The target is a PH domain-containing protein from Chitinophaga.

Target sequence: MEVSSQTSDLEQINDWKAAIDAARDALRSMRSQLEQAAFTKKDDEFRAQIEHFQNQFIRQMEVADEMHHDLRQSAKKISNNGQLTVLHDDRPVEDLDTLNDRMLTFRKLYNELQKEFDAFIAF

Starting nanobody, numbered sequentially rather than by an antibody scheme: QLQLVETGGGLVKPGGSLRLSCVVSGFEFLFAAFAWVRQAPGKELEWVSSINNFVTFTYYEDSVKGRFTISTDNAKNTLYLQMSSLKPEDTAVYYCARIRLVNGEPHFDHWGQGTQVTVSS

The two are predicted to dock like this:
Amino acid sequence: MEVSSQTSDLEQINDWKAAIDAARDALRSMRSQLEQAAFTKKDDEFRAQIEHFQNQFIRQMEVADEMHHDLRQSAKKISNNGQLTVLHDDRPVEDLDTLNDRMLTFRKLYNELQKEFDAFIAF
Amino acid sequence: QLQLVETGGGLVKPGGSLRLSCVVSGFEFLFAAFAWVRQAPGKELEWVSSINNFVTFTYYEDSVKGRFTISTDNAKNTLYLQMSSLKPEDTAVYYCARIRLVNGEPHFDHWGQGTQVTVSS
Repeated sequence: MEVSSQTSDLEQINDWKAAIDAARDALRSMRSQLEQAAFTKKDDEFRAQIEHFQNQFIRQMEVADEMHHDLRQSAKKISNNGQLTVLHDDRPVEDLDTLNDRMLTFRKLYNELQKEFDAFIAF
Repeated sequence: QLQLVETGGGLVKPGGSLRLSCVVSGFEFLFAAFAWVRQAPGKELEWVSSINNFVTFTYYEDSVKGRFTISTDNAKNTLYLQMSSLKPEDTAVYYCARIRLVNGEPHFDHWGQGTQVTVSS
């Protein structure tokens, strides 16, 4: 029970890390597309939109990096607790429900940004 | 436990359509990536299509682009492959599989049992 339960929790957190990694890769790709698009038009309205997306991608990437870090810390602590090893991390391991809520919020905000960007780049 | 069960295979005439379903049991459906992989008689496994359900990206093998559509229904934990303009070359056992990235490398770590698609006059 203890080993099986801790292994299942660790697999779930690792799946969440992989999902965040996919989002980080997607954000890098969209930033590259944005940079290429910046050379296609020069009017002020278009430039304002370029700056808007640039700022949004920077902010979303910062959130992705923070989430990735927190998931790594939670996975490390769970792994060591399953082996009866005490971690020197002062913060408690977030429960799976809390991590799930954070993942759902991230997905929602990311997908909203992606949809907005896809509409912009297609004009 | 993650389990995958394919349905929807059958016999269909060239030019016909078929929709495959893959019901996924488990809490991870929304955060996972999935693939359809097929194996024709006497041939190796061939990747057909993939979807990352978290970032909603889809990918297709060249020979099926424009004919096949991968999708998900998150309320039903179900992965679909809508196949159109079917050709005899599409005859195969079709599997759904979960994709997991390990250090940036894709692995198929869970498989369904497969469903037979036969395209024949």

All structures and effects on binding here are a prediction model's plausible estimates, not measurements.

The first candidate combined Phe57Tyr in CDR2 with Arg100His in CDR3, and it was predicted to bind worse than the starting design. Binder Phe57 had rested against target Ala26 and Gln114, while Arg100 had formed a salt bridge with target Asp15. Histidine is shorter than arginine and mostly neutral, so loss of that bridge was a plausible cost. However, the variant could not be placed reliably, and the added hydroxyl at position 57 may also have contributed. The starting design remained the template.

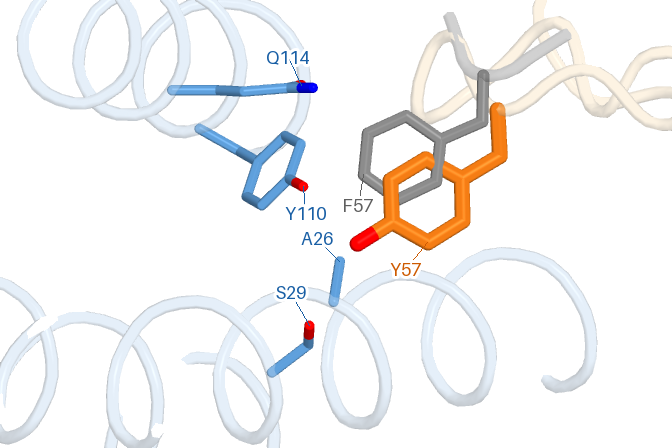
Phe57Tyr is shown near target Ala26, Ser29, Tyr110 and Gln114, with the old side chain in gray, the new one in orange and target residues in blue. Here and below, any dashes link polar atoms that lie close in one sampled model; the description keeps to bonds found in a majority of the models.

Asn53Val, in CDR2, improved predicted binding. The asparagine had made a backbone hydrogen bond with target Arg107, and valine made the same bond, so the contacts did not explain the gain. A beta-branched residue restricts the backbone and might have steadied the loop. This candidate became the template.

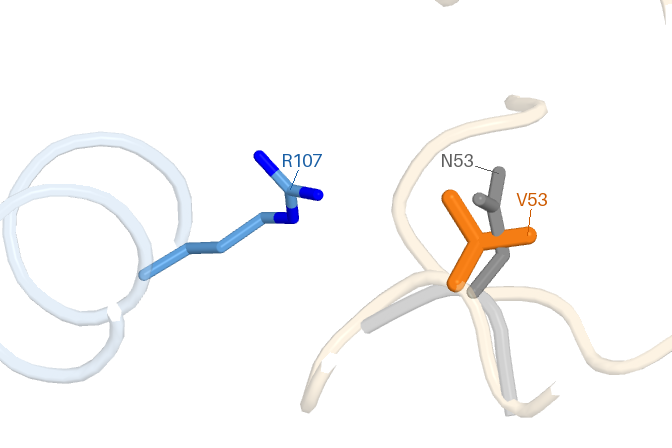
Asn53Val is shown beside target Arg107.

The next candidate paired Phe31Leu in CDR1 with Val55Phe in CDR2, and the predicted effect was strongly negative. In the template, Phe31 lay against target Trp16, Met103 and Leu104. Val55 fitted against target Ala22, Ala23 and Tyr110 and made a backbone hydrogen bond with Gln114. No dependable arrangement emerged for the variant. A phenyl ring may have been too large where the binder came so close to two alanines of a helix, but this candidate alone could not separate the mutations. The pair was dropped.

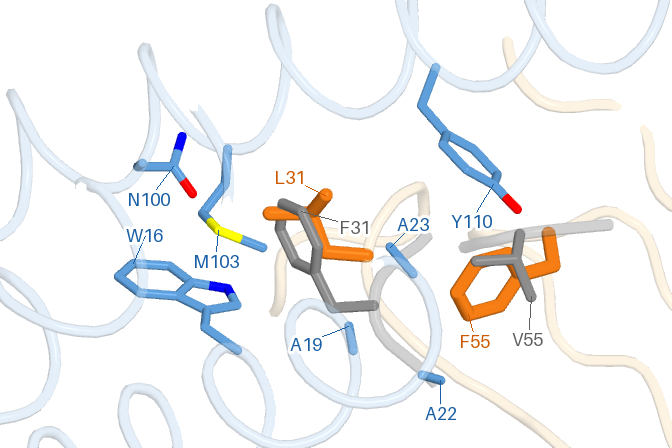
Phe31Leu and Val55Phe are shown among target Trp16, Ala19, Ala22, Ala23, Asn100, Met103 and Tyr110.

Phe31Leu then appeared with Leu101Tyr in CDR3, a combination favored by the calculation. Leu31 covered the same hydrophobic patch as the phenylalanine, formed by target Trp16, Met103 and Leu104. Tyr101 reached target Ala18, whereas Leu101 had made no consistent contact. Nearby, binder Leu30 gained packing against target Leu104 and a backbone hydrogen bond with Arg107, while binder Phe54 lost its backbone bond to that arginine. Binder Arg100 also settled against target Asp15.

Neither mutation could be credited alone, and both entered the template. Since leucine was acceptable at position 31 here, Val55Phe became the likelier source of trouble in the previous candidate.

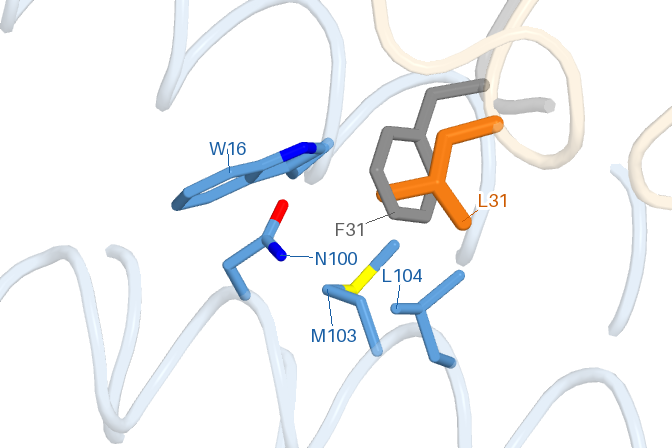
Phe31Leu is shown with target Trp16, Asn100, Met103 and Leu104.

With Asn52Tyr in CDR2, predicted binding was greatly reduced. Asn52 had only grazed target Ala22, and the tyrosine packed against it. Binder Phe57 and Tyr59 picked up contacts with target Asp25, and Phe54 recovered its backbone bond to target Arg107. In exchange, binder Leu30 and Val53 lost their backbone bonds to that arginine, and Leu30 came away from target Leu104. Accommodating the ring seemed to cost interactions worth more than those it added, and the template kept Asn52.

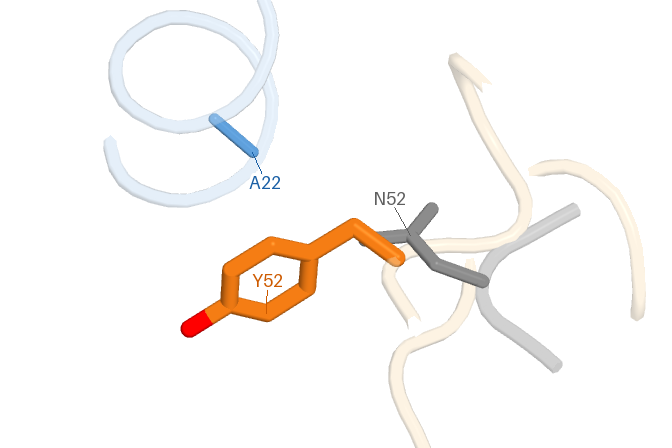
Asn52Tyr is shown next to target Ala22.

Phe54Leu, also in CDR2, was predicted to weaken binding severely. The phenyl ring had sat between two helical stretches of the target, touching Ala19 and Ile20 on one side and Met103, Phe106 and Arg107 on the other. The residue also made a backbone hydrogen bond with target Asn111. The leucine variant had no trustworthy placement. Leucine is hydrophobic but smaller and not flat, so it probably could not fill the same space. Phe54 stayed.

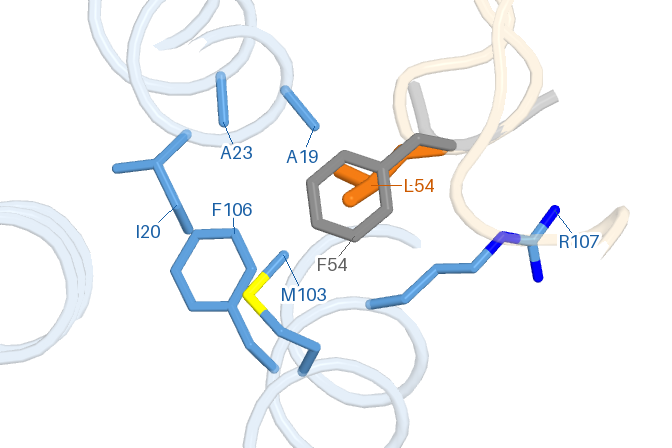
Phe54Leu is shown among target Ala19, Ile20, Ala23, Met103, Phe106 and Arg107.

At the neighboring position, Val53Trp was strongly disfavored by the calculation. Valine's contact had been the backbone hydrogen bond with target Arg107, and with tryptophan the complex was too uncertain to interpret. Both asparagine and valine had supported that bond, which suggested that the loop accepted compact side chains of differing polarity but had no room for an indole. The template was unchanged.

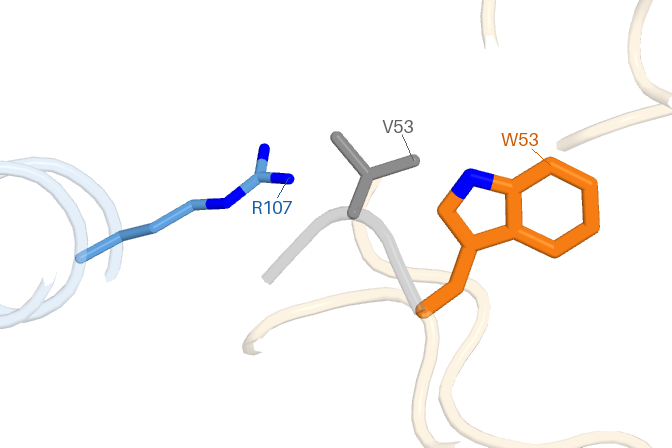
Val53Trp is shown beside target Arg107.

The candidate carrying Val55Ser was predicted to bind far worse. Valine's methyl groups had met target Ala22, Ala23 and Tyr110, alongside the backbone bond with Gln114. The model found no convincing position for the serine variant. A small polar side chain would cover less of this largely nonpolar surface and could leave a hydroxyl buried without a partner, which may explain the loss. Serine was not carried forward.

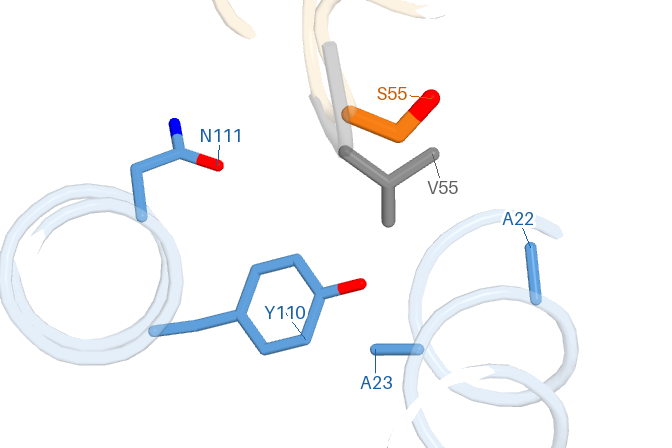
Val55Ser is shown with target Ala22, Ala23, Tyr110 and Asn111.

Phe54Met had a large negative predicted effect. Methionine retained contact with target Ala19, Phe106 and Arg107, as well as the backbone bond with Asn111, but no longer reached Ile20 or Met103. Binder Leu31 gained a contact with target Arg107, and binder Arg98 formed a salt bridge with target Asp15, yet these did not compensate. Taken with the leucine result, this suggested that the site needed the breadth and rigidity of the aromatic ring as well as its hydrophobicity. The template again kept Phe54.

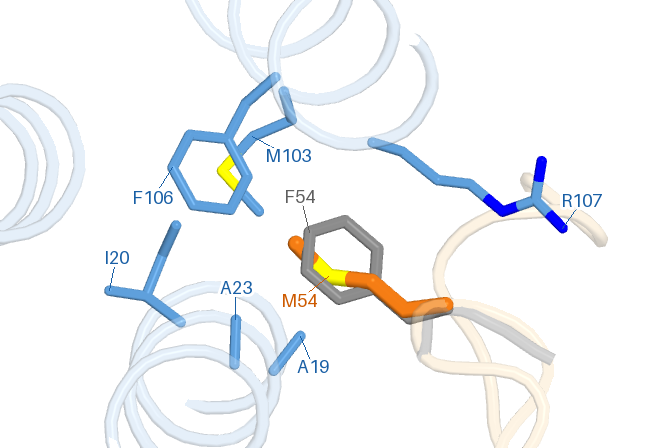
Phe54Met is shown among target Ala19, Ile20, Ala23, Met103, Phe106 and Arg107.

Val55Ile was predicted to strengthen binding. Isoleucine touched the same target residues as valine, Ala22, Ala23 and Tyr110, and preserved the backbone bond with Gln114. It keeps valine's beta branch and adds a single carbon, so it probably filled the space more completely without disturbing the loop. Binder Phe57 lost its contact with target Ala26, which was apparently dispensable in this setting. Ile55 joined the template.

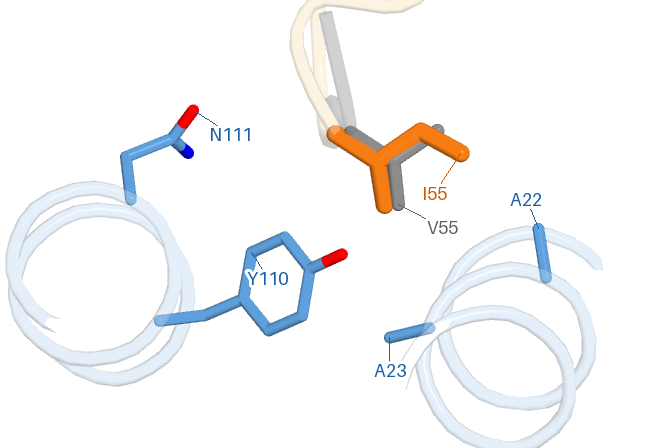
Val55Ile is shown with target Ala22, Ala23, Tyr110 and Asn111.

Ile55Arg and Arg100His came together, and predicted binding was sharply reduced. In the template, Ile55 occupied its nonpolar patch, while Arg100 by now formed salt bridges with target Glu11 and Asp15. The variant gave no reliable complex. One mutation put a long, charged side chain at a hydrophobic site near target Arg107, and the other removed most of the positive charge facing the acidic pair. Either could have been responsible, and neither was kept.

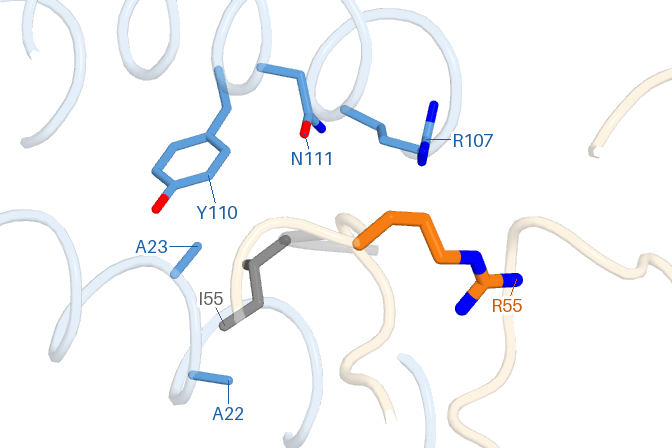
Ile55Arg is shown with the variant laid onto the template's pose, near target Ala22, Ala23, Arg107, Tyr110 and Asn111.

The single mutation Arg100Gln in CDR3 was heavily disfavored by the calculation. Arginine had bridged to target Glu11 and Asp15 and lain against the latter, whereas glutamine merely brushed Ala18. The binder shifted, so that its Glu28 and Leu30 left target Leu104 and Leu30 lost its backbone bond with Arg107. New contacts from binder Leu31, Asn52 and Phe54 to target Asp15, Ala22 and Arg107, respectively, did not make up the difference. Glutamine is polar but uncharged, so the result suggested that the salt bridges helped hold the whole binder in position. Arg100 was retained.

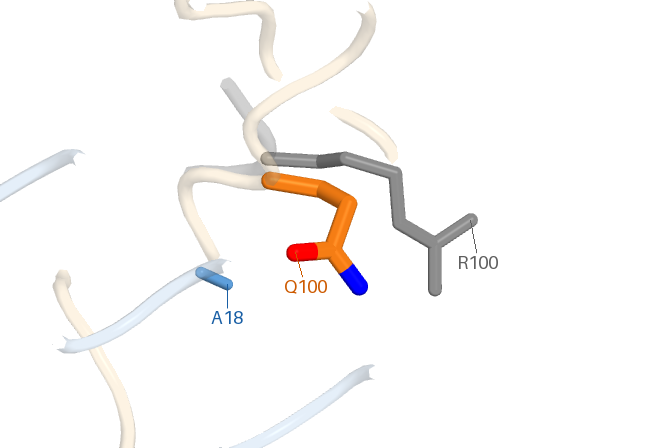
Arg100Gln is shown near target Ala18, with the old binder laid onto the new pose.

Another CDR3 candidate, Arg100Trp with Tyr101Ile, was predicted to bind much worse. Tryptophan lay across target Glu11, Gln12 and Asp15 but could not replace the salt bridges. Tyr101 had only skimmed target Ala18 in this template, while Ile101 packed against it and added a backbone hydrogen bond with Asp15. The binder again moved on the target. Covering acidic groups without balancing their charge was a likely penalty, in keeping with the glutamine result, although the isoleucine's share was unknown. The template stood.

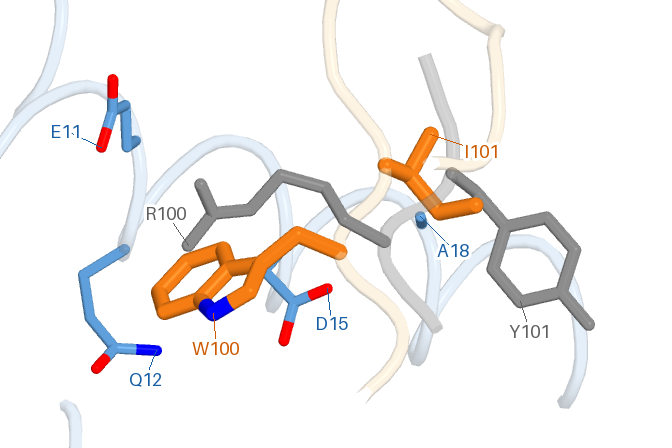
Arg100Trp and Tyr101Ile are shown with target Glu11, Gln12, Asp15 and Ala18.

For Ile55Thr with Thr56Gln in CDR2, the predicted effect was strongly negative. Ile55 had supplied packing against target Ala22, Ala23 and Tyr110, and Thr56 had hydrogen bonded to target Asn111. The new contacts could not be assigned with confidence. Threonine keeps the beta branch at position 55 but introduces a hydroxyl, as serine had, while the longer glutamine at 56 may have overshot its partner. The two effects could not be separated, and both mutations were discarded.

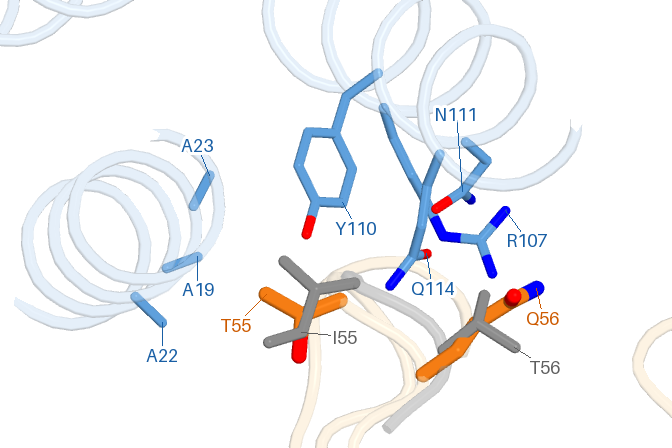
Ile55Thr and Thr56Gln are shown among target Ala19, Ala22, Ala23, Arg107, Tyr110, Asn111 and Gln114.

Leu31Gly, in CDR1, was predicted to weaken binding. Leucine had covered target Trp16, Met103 and Leu104, but glycine made only a glancing contact with Asp15. As the binder shifted, its Asn52 met target Ala19 and Ala22 and its Phe54 met Leu104. Binder Glu28 and Leu30 lost their hold on Leu104, and Leu30 also lost its backbone bond with target Arg107. Removing the side chain probably both uncovered the hydrophobic patch and loosened the loop. Leu31 stayed in the template.

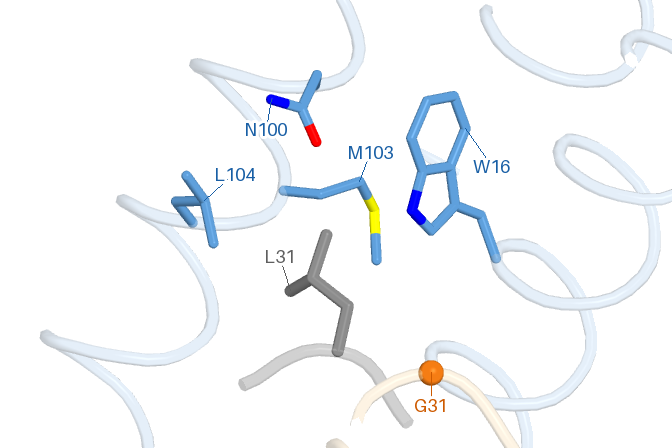
Leu31Gly is shown with target Trp16, Asn100, Met103 and Leu104.

The best design overall was the template carrying Phe31Leu, Asn53Val, Val55Ile and Leu101Tyr. It was predicted to bind far better than the starting nanobody, and its interface was modelled with confidence.

Final sequence: QLQLVETGGGLVKPGGSLRLSCVVSGFEFLLAAFAWVRQAPGKELEWVSSINVFITFTYYEDSVKGRFTISTDNAKNTLYLQMSSLKPEDTAVYYCARIRYVNGEPHFDHWGQGTQVTVSS

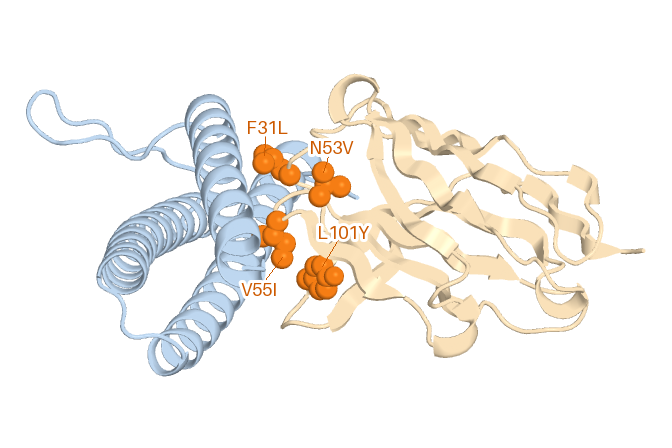
The whole final complex is shown with the target in pale blue, the binder in pale orange and the side chains that differ from the start as orange spheres.

Taken together, the predictions favored a binder that laid closely fitting hydrophobic side chains on the target's helices and offered a positive charge to the adjoining acidic patch. At binder position 54 they favored phenylalanine, spanning target Ala19, Ile20, Met103, Phe106 and Arg107. At 55 they favored a branched aliphatic residue against target Ala22, Ala23 and Tyr110, with isoleucine ahead of valine. At 100 they favored arginine, facing target Glu11 and Asp15.

Around this core, the preferred design had a hydrophobic residue at 31 over target Trp16, Met103 and Leu104, and a compact valine at 53. It kept the backbone bonds from binder Leu30 and Val53 to target Arg107 and the hydrogen bond from Thr56 to target Asn111. The case for Tyr101 was less certain, since it arrived with Leu31 and ended with little contact.

The predictions argued against nonaromatic replacements at 54, serine at 55, loss of the charge at 100, glycine at 31 and large rings at 52 or 53. Phenylalanine, arginine and threonine at 55 also looked unsuitable, though each was seen only alongside another mutation. Added contacts elsewhere were generally a poor trade in the calculation when they came at the expense of the central packing or the Arg100 salt bridges.